Q: What is the target, and where does the binder sit on it?

A: It is an adhesin from Neisseria, possibly a single domain of it. The site is mostly loops and strands, mixing hydrophobic and acidic side chains.

Q: The target sequence is: MMKKFLYMFLLFIPLSAYSGTYRVNKTGLLLQTKHLKNGNIQFDIYNSRNSGKNSLVQGVAKLKSGDLEINTDEETGLGYDVDEYIHDKNQCFISIRLDVEKGKKGSLKTSCPKQNELRHLNLPILKIK

The starting design, a 78-residue minibinder, is: DELFREIMAFSEGEIDALEAEMQRELKRRVGSLPGAEIQLGKAFKLLRRTKKSDLPEAAKRGAFSRFLRRLQRAFAIQ

Backbone model:
């Protein structure tokens, strides 16, 4: 009885599209994301200092299945739930972790030996717009 | 607020039944979209972990808000 009300109520929740621009901490890099209908994200990593739109890498990162993932907030030391998105293409591994609740923070991990600025990163990100 | 108390009072069997119901409706509305199924699975993993935890009520309410957010994402993926 009450389960049916919960079910019906949740079905009327409006669609929310998430996109964002994130600063990669301690770098000049920006990460732009756009949520796709299939649950993955379109992403673009570029250097803000070049002022142009010269992407270092862009593509689709797939929502990782499996268990819940937790990041640590560097300011508070507290854990927060994240979704992890993986792009592993052209010998460039990219993991984008985004805060589930509000999408304002996360982390970027890269291993892209052909891209000097993305050779080996594991850094927090913070949404700027 | 009343929804939080009701769901936290569910037995494991009742949570299983709710998940099964939502899996059926998700399949009916959006078909077999892997991203939607992933989000639904993660939502109920979060709910079960929260229910079993020793967290204070305020923290459990925060986790419940994240459960609802994941449900929203599952059904919004389409």
């Amino acid at each position: 009885m009450m389960k049916k009300f919960l079910y019906m109520f949740l079905l009327f929740i409006p669609l929310s599209a998430y996109s964002g621009t994130y600063r990669v901490n301690k770098t000049g890099l920006l990460l732009q994301t756009k949520h796709l209908k299939n649950g993955n994200i379109q992403f673009d990593i570029y250097n803000s200092r070049n002022s142009g739109k010269n992407s270092l890498v862009q593509g689709v990162a797939k929502l990782k299945s499996g268990d819940l993932e937790i990041n640590t907030d560097e300011e508070t030391g507290l854990g927060y739930d994240v979704d992890e998105y993986i792009h592993d293409k052209n010998q460039c591994f990219i993991s984008i972790r985004l805060d589930v609740e509000k999408g304002k923070k996360g982390s970027l991990k890269t291993s892209c030996p052909k891209q000097n600025e993305l050779r080996h990163l594991n850094l927090p990100i913070l949404k700027i717009k | 607020d009343e929804l939080f108390r009701e769901i936290m009072a569910f037995s494991e069997g009742e949570i299983d039944a709710l998940e099964a119901e939502m899996q059926r409706e998700l399949k009916r509305r959006v078909g077999s979209l892997p991203g939607a199924e992933i989000q639904l699975g993660k939502a109920f993993k979060l709910l079960r972990r929260t229910k079993k935890s020793d967290l204070p009520e305020a923290a459990k309410r925060g986790a419940f808000s994240r459960f609802l957010r994941r449900l929203q994402r599952a059904f919004a993926i389409q």

How do they meet?

A: Mainly through the binder's third and fourth helices. All structures and binding outcomes here are computed predictions, with no assay behind them.

Q: What happens with binder Ile38 to Trp, in the third helix?

A: Predicted affinity decreases. Isoleucine rests against target Leu63 and Ser65, whereas the tryptophan variant cannot be placed reliably on the target. The large ring may not fit there.

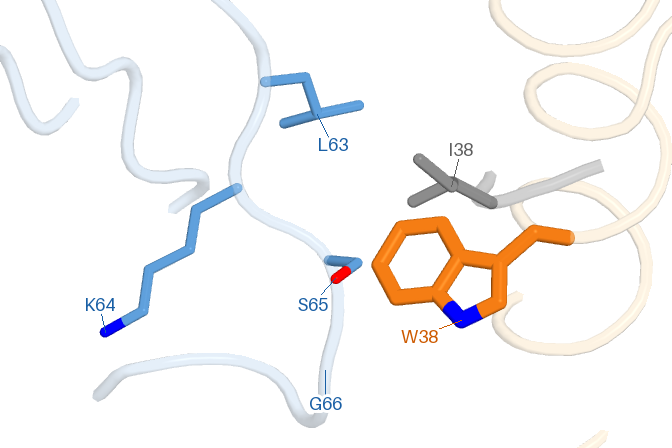
Binder Ile38 to Trp beside target Leu63 and Ser65, with the old side chain gray, the new one orange and target residues blue. Each close-up shows one of several predicted models, with close polar atoms joined by dashes; the text follows the consensus of the predictions, so the two can differ.

Q: And binder Arg29 to Ile, in the second helix?

A: Predicted affinity is about the same, so the start remains the running best. Neither side chain keeps a contact with the target, which may be why losing the charge matters little.

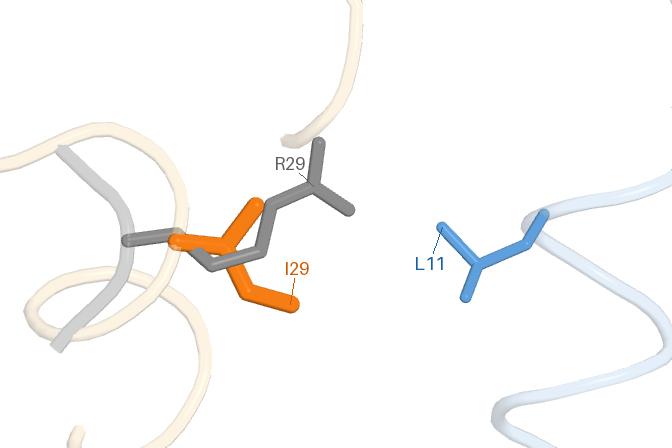
Binder Arg29 to Ile, shown with target Leu11.

Q: What about binder Glu21 to Trp, on that same helix?

A: Predicted affinity holds level. Glutamate only grazes target Lys3, while tryptophan lies against target Tyr7 and Leu11. The binder also gains contacts with target Leu6 and Leu10 and loses one with target Gly39. The added hydrophobic contact brings no evident benefit.

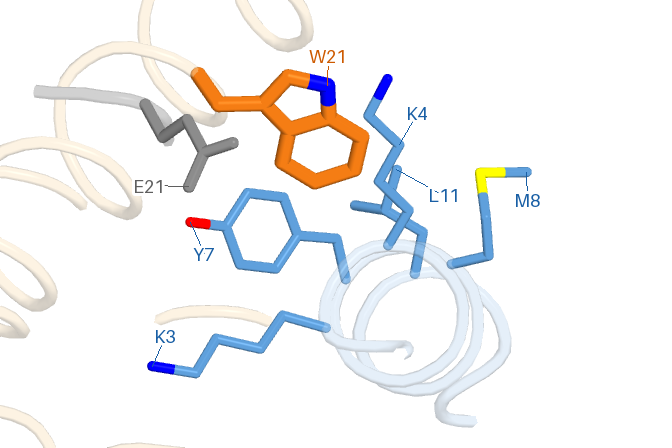
Binder Glu21 to Trp, with target Lys3, Tyr7 and Leu11.

Q: How does binder Ile77 to Leu fare, in the tail?

A: It leaves predicted affinity essentially unchanged. Isoleucine touches target Lys37, Asn38 and Gly39, and leucine keeps only Gly39. Binder Phe10 and Phe75 pick up target Met2 and Leu10 respectively, perhaps offsetting the loss.

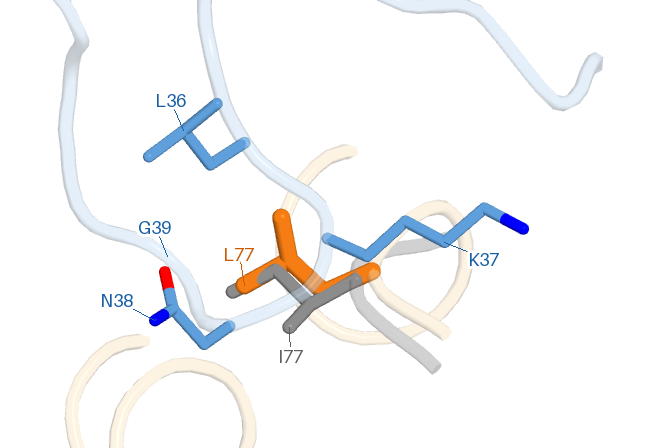
Binder Ile77 to Leu, with target Lys37, Asn38 and Gly39.

Q: What does binder Ile38 to His do?

A: It decreases predicted affinity. Isoleucine's fit against target Leu63 and Ser65 gives way to an uncertain binding arrangement. Since histidine and tryptophan both fall short, this spot seems to prefer an aliphatic side chain to an aromatic ring.

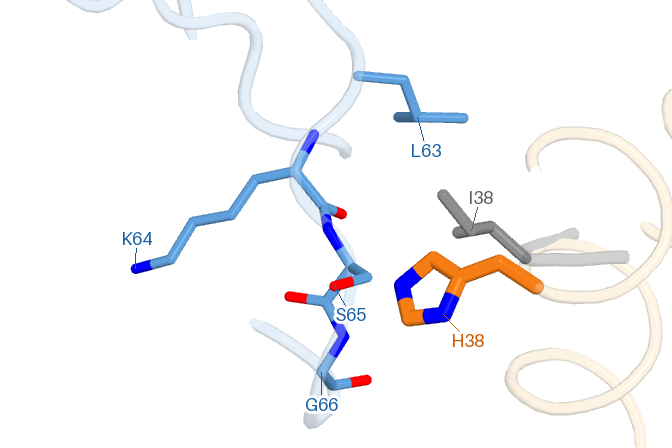
Binder Ile38 to His, laid onto the earlier design's pose, with target Leu63 and Ser65.

Q: And binder Gly41 to Asp, in the third helix?

A: Predicted affinity increases, and this variant becomes the running best. Glycine has no lasting target contact and aspartate merely brushes target Gly66, so the contacts explain little. Replacing a flexible glycine may steady the helix.

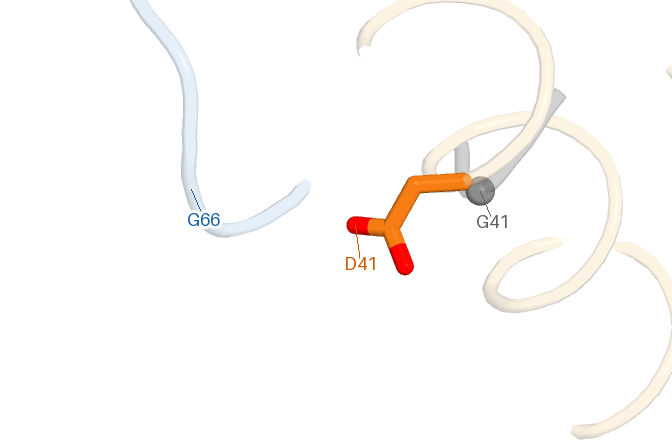
Binder Gly41 to Asp, with target Gly66.

Q: With Asp41 in place, what comes of binder Lys45 to Glu, a turn further along?

A: Predicted affinity decreases. Lysine donates a hydrogen bond to the backbone of target Gly66. Glutamate cannot, and although it touches target Leu68, it brings negative charge close to target Asp67. Binder Lys42 also loses its salt bridge to target Asp83, while gaining a hydrogen bond to the Asp67 backbone. Repulsion and the lost bonds are plausible causes.

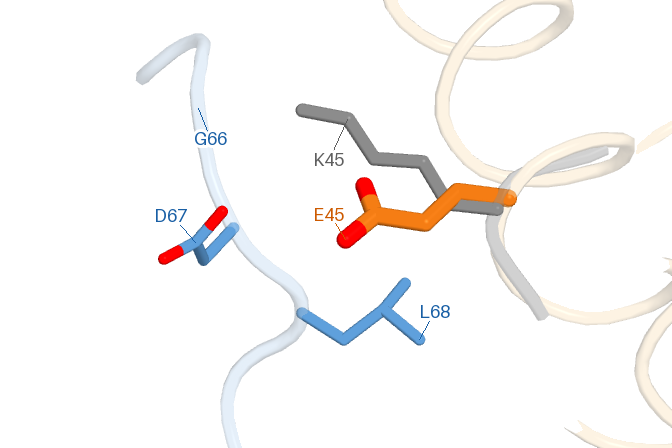
Binder Lys45 to Glu, with target Gly66, Asp67 and Leu68.

Q: What about binder Leu18 to Phe, in the second helix?

A: There is no clear change in predicted affinity. Leucine has no stable target contact, while phenylalanine reaches target Tyr7 and Leu10. As in the Trp21 trial, adding a ring against this hydrophobic stretch appears to count for little.

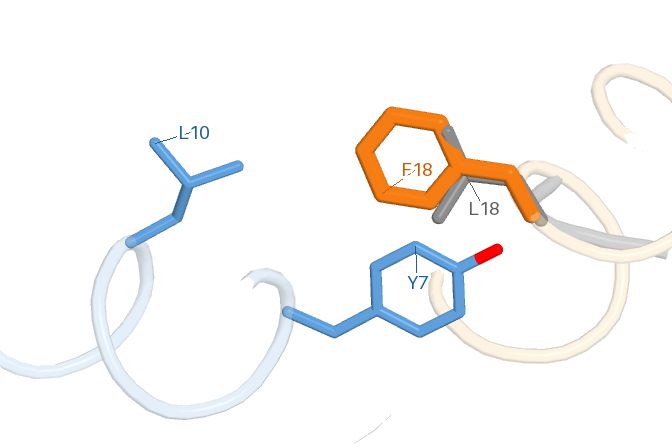
Binder Leu18 to Phe, with target Tyr7 and Leu10.

Q: How does binder Lys42 to Val turn out, in the third helix?

A: Predicted affinity decreases sharply. Lysine hydrogen-bonds to the backbone of target Lys64, lies along target Ser65 and Leu68, and pairs with target Asp83. With valine, no dependable complex emerges. A short, uncharged side chain presumably cannot replace lysine's reach and positive tip.

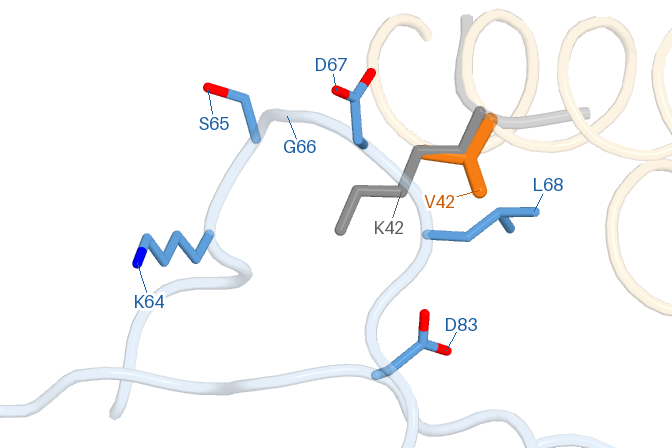
Binder Lys42 to Val, with target Lys64, Ser65, Leu68 and Asp83.

Q: And binder Ile7 to Met, in the first helix?

A: Predicted affinity stays about where it was. Isoleucine makes no consistent contact in the running best, and methionine only skims target Leu6, probably too lightly to matter.

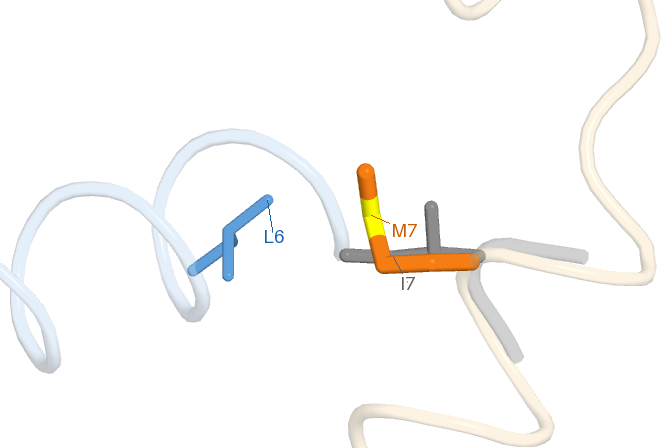
Binder Ile7 to Met, with target Leu6.

Q: What follows from binder Ile38 to Pro?

A: A large decrease in predicted affinity. Where isoleucine nestles against target Leu63 and Ser65, the proline variant has no well-defined placement. Proline lacks the backbone hydrogen that helices use for bonding, so it may distort the helix as well as remove packing.

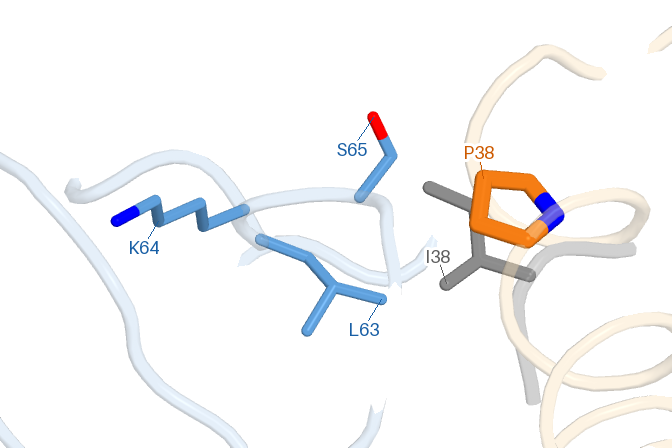
Binder Ile38 to Pro, with target Leu63, Lys64 and Ser65.

Q: What about binder Gly35 to Asn, early in the third helix?

A: Predicted affinity increases greatly, making this the running best. Glycine forms a backbone-to-backbone hydrogen bond with target Asn38. Asparagine also bonds to that backbone, adds a hydrogen bond to target Asn40 and leans on target Leu63. Its amide can both donate and accept, which probably suits this polar patch. Elsewhere, binder Gln72 and Arg73 meet target Leu15, and binder Gln78 gains a backbone bond to target Lys37 as binder Ile77 loses touch with it.

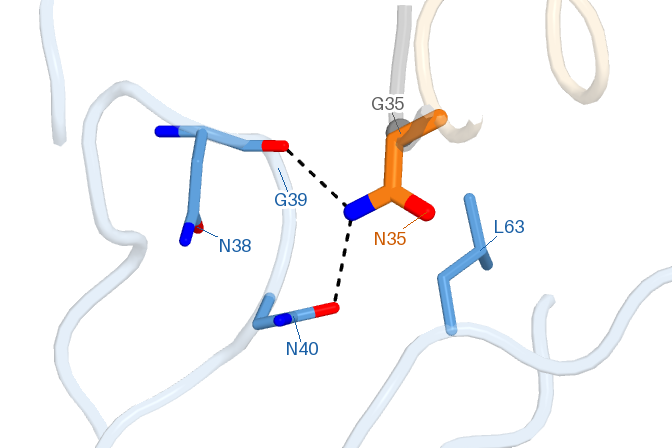
Binder Gly35 to Asn, with target Asn38, Asn40 and Leu63.

Q: On the design carrying Asn35 and Asp41, what does the neighbouring binder Pro34 to Glu do?

A: Predicted affinity hardly moves. Neither residue engages the target steadily, so the new charge seems to have no partner there.

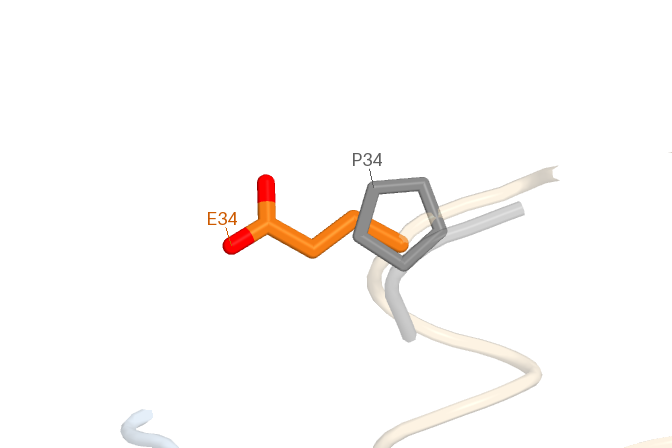
Binder Pro34 to Glu, with no target residue near enough to draw.

Q: And binder Phe10 to Met, in the loop after the first helix?

A: This substitution leaves predicted affinity much the same. Phenylalanine has a glancing contact with target Met2, and methionine settles against it more fully, with no apparent gain.

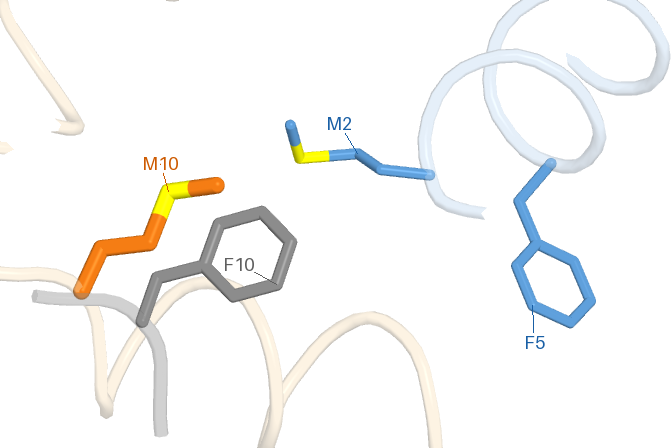
Binder Phe10 to Met, with target Met2 and Phe5.

Q: How does binder Lys45 to Tyr fare?

A: Predicted affinity decreases steeply. Tyrosine keeps lysine's contact with target Leu68 but loses the hydrogen bond to target Gly66. Binder Arg49 also parts from target Leu68, and binder Gln72 from target Leu15, while new contacts with target Met2 and Tyr7 fail to compensate. Together with the glutamate trial, this suggests the loop favors lysine's flexible, positive bond donor.

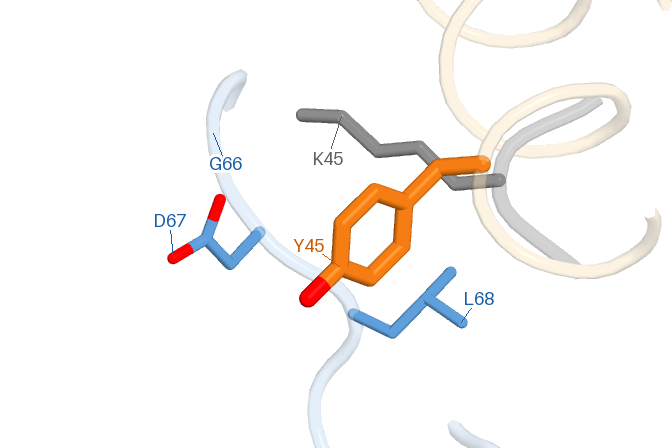
Binder Lys45 to Tyr, with target Gly66, Asp67 and Leu68.

Q: And binder Lys45 to Pro?

A: Again there is a large decrease in predicted affinity. The binder's position becomes uncertain. Proline cannot supply lysine's bond to target Gly66, and it may kink the helix that faces target Leu68.

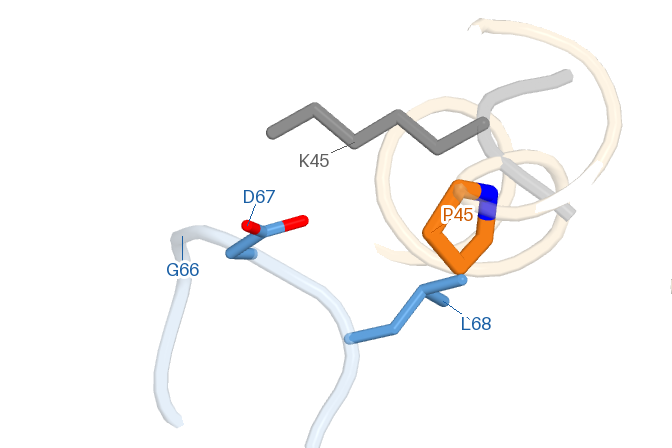
Binder Lys45 to Pro, laid onto the earlier design's pose, with target Gly66, Asp67 and Leu68.

Q: What happens with binder Arg69 to Ile, in the fourth helix?

A: Predicted affinity increases, and the substitution is kept. Arginine lies against target Glu101 and hydrogen-bonds to its backbone; isoleucine retains only the packing. Binder Gln72 and Arg73 also lose target Leu15, so the contacts do not explain the gain.

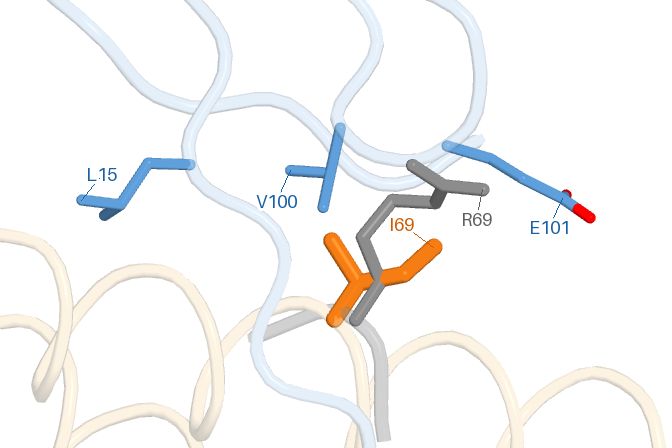
Binder Arg69 to Ile, with target Leu15, Val100 and Glu101.

Q: Which design is best overall?

A: The one combining binder Gly35 to Asn, Gly41 to Asp and Arg69 to Ile, with predicted affinity far above the start. Its sequence is: DELFREIMAFSEGEIDALEAEMQRELKRRVGSLPNAEIQLDKAFKLLRRTKKSDLPEAAKRGAFSRFLIRLQRAFAIQ

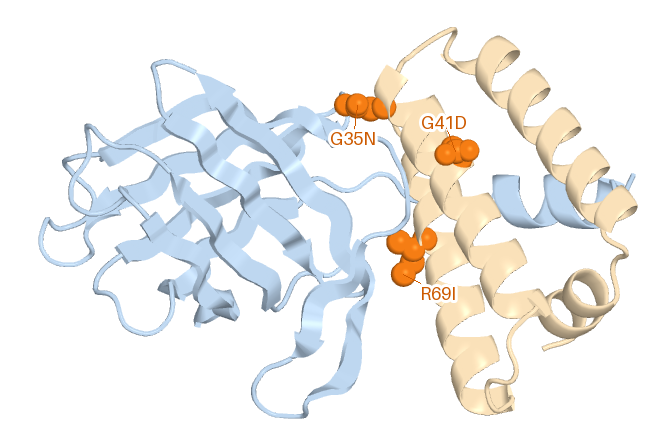
The whole final complex, with the target pale blue, the binder pale orange and the side chains that differ from the start as orange spheres.

Q: So what does this target want from a binder?

A: The predictions favor an intact third helix with a small amide at Asn35 for target Asn38 and Asn40, and a branched aliphatic side chain at Ile38 for target Leu63 and Ser65. They prefer aspartate to glycine at binder position 41. Long, positive donors suit binder Lys42 and Lys45, which reach the backbone of target Lys64 and Gly66, with Lys42 also pairing with target Asp83.

On the fourth helix, isoleucine is favored over arginine at position 69. Binder Arg66, Arg70 and Arg73 form modelled salt bridges across target Asp81, Asp83 and Glu101, though no trial tests them.

Extra packing against the target's hydrophobic N-terminal stretch brings no clear predicted gain. The changes the predictions disfavor are aromatic rings at binder position 38, valine at 42, glutamate or tyrosine at 45, and proline at 38 or 45.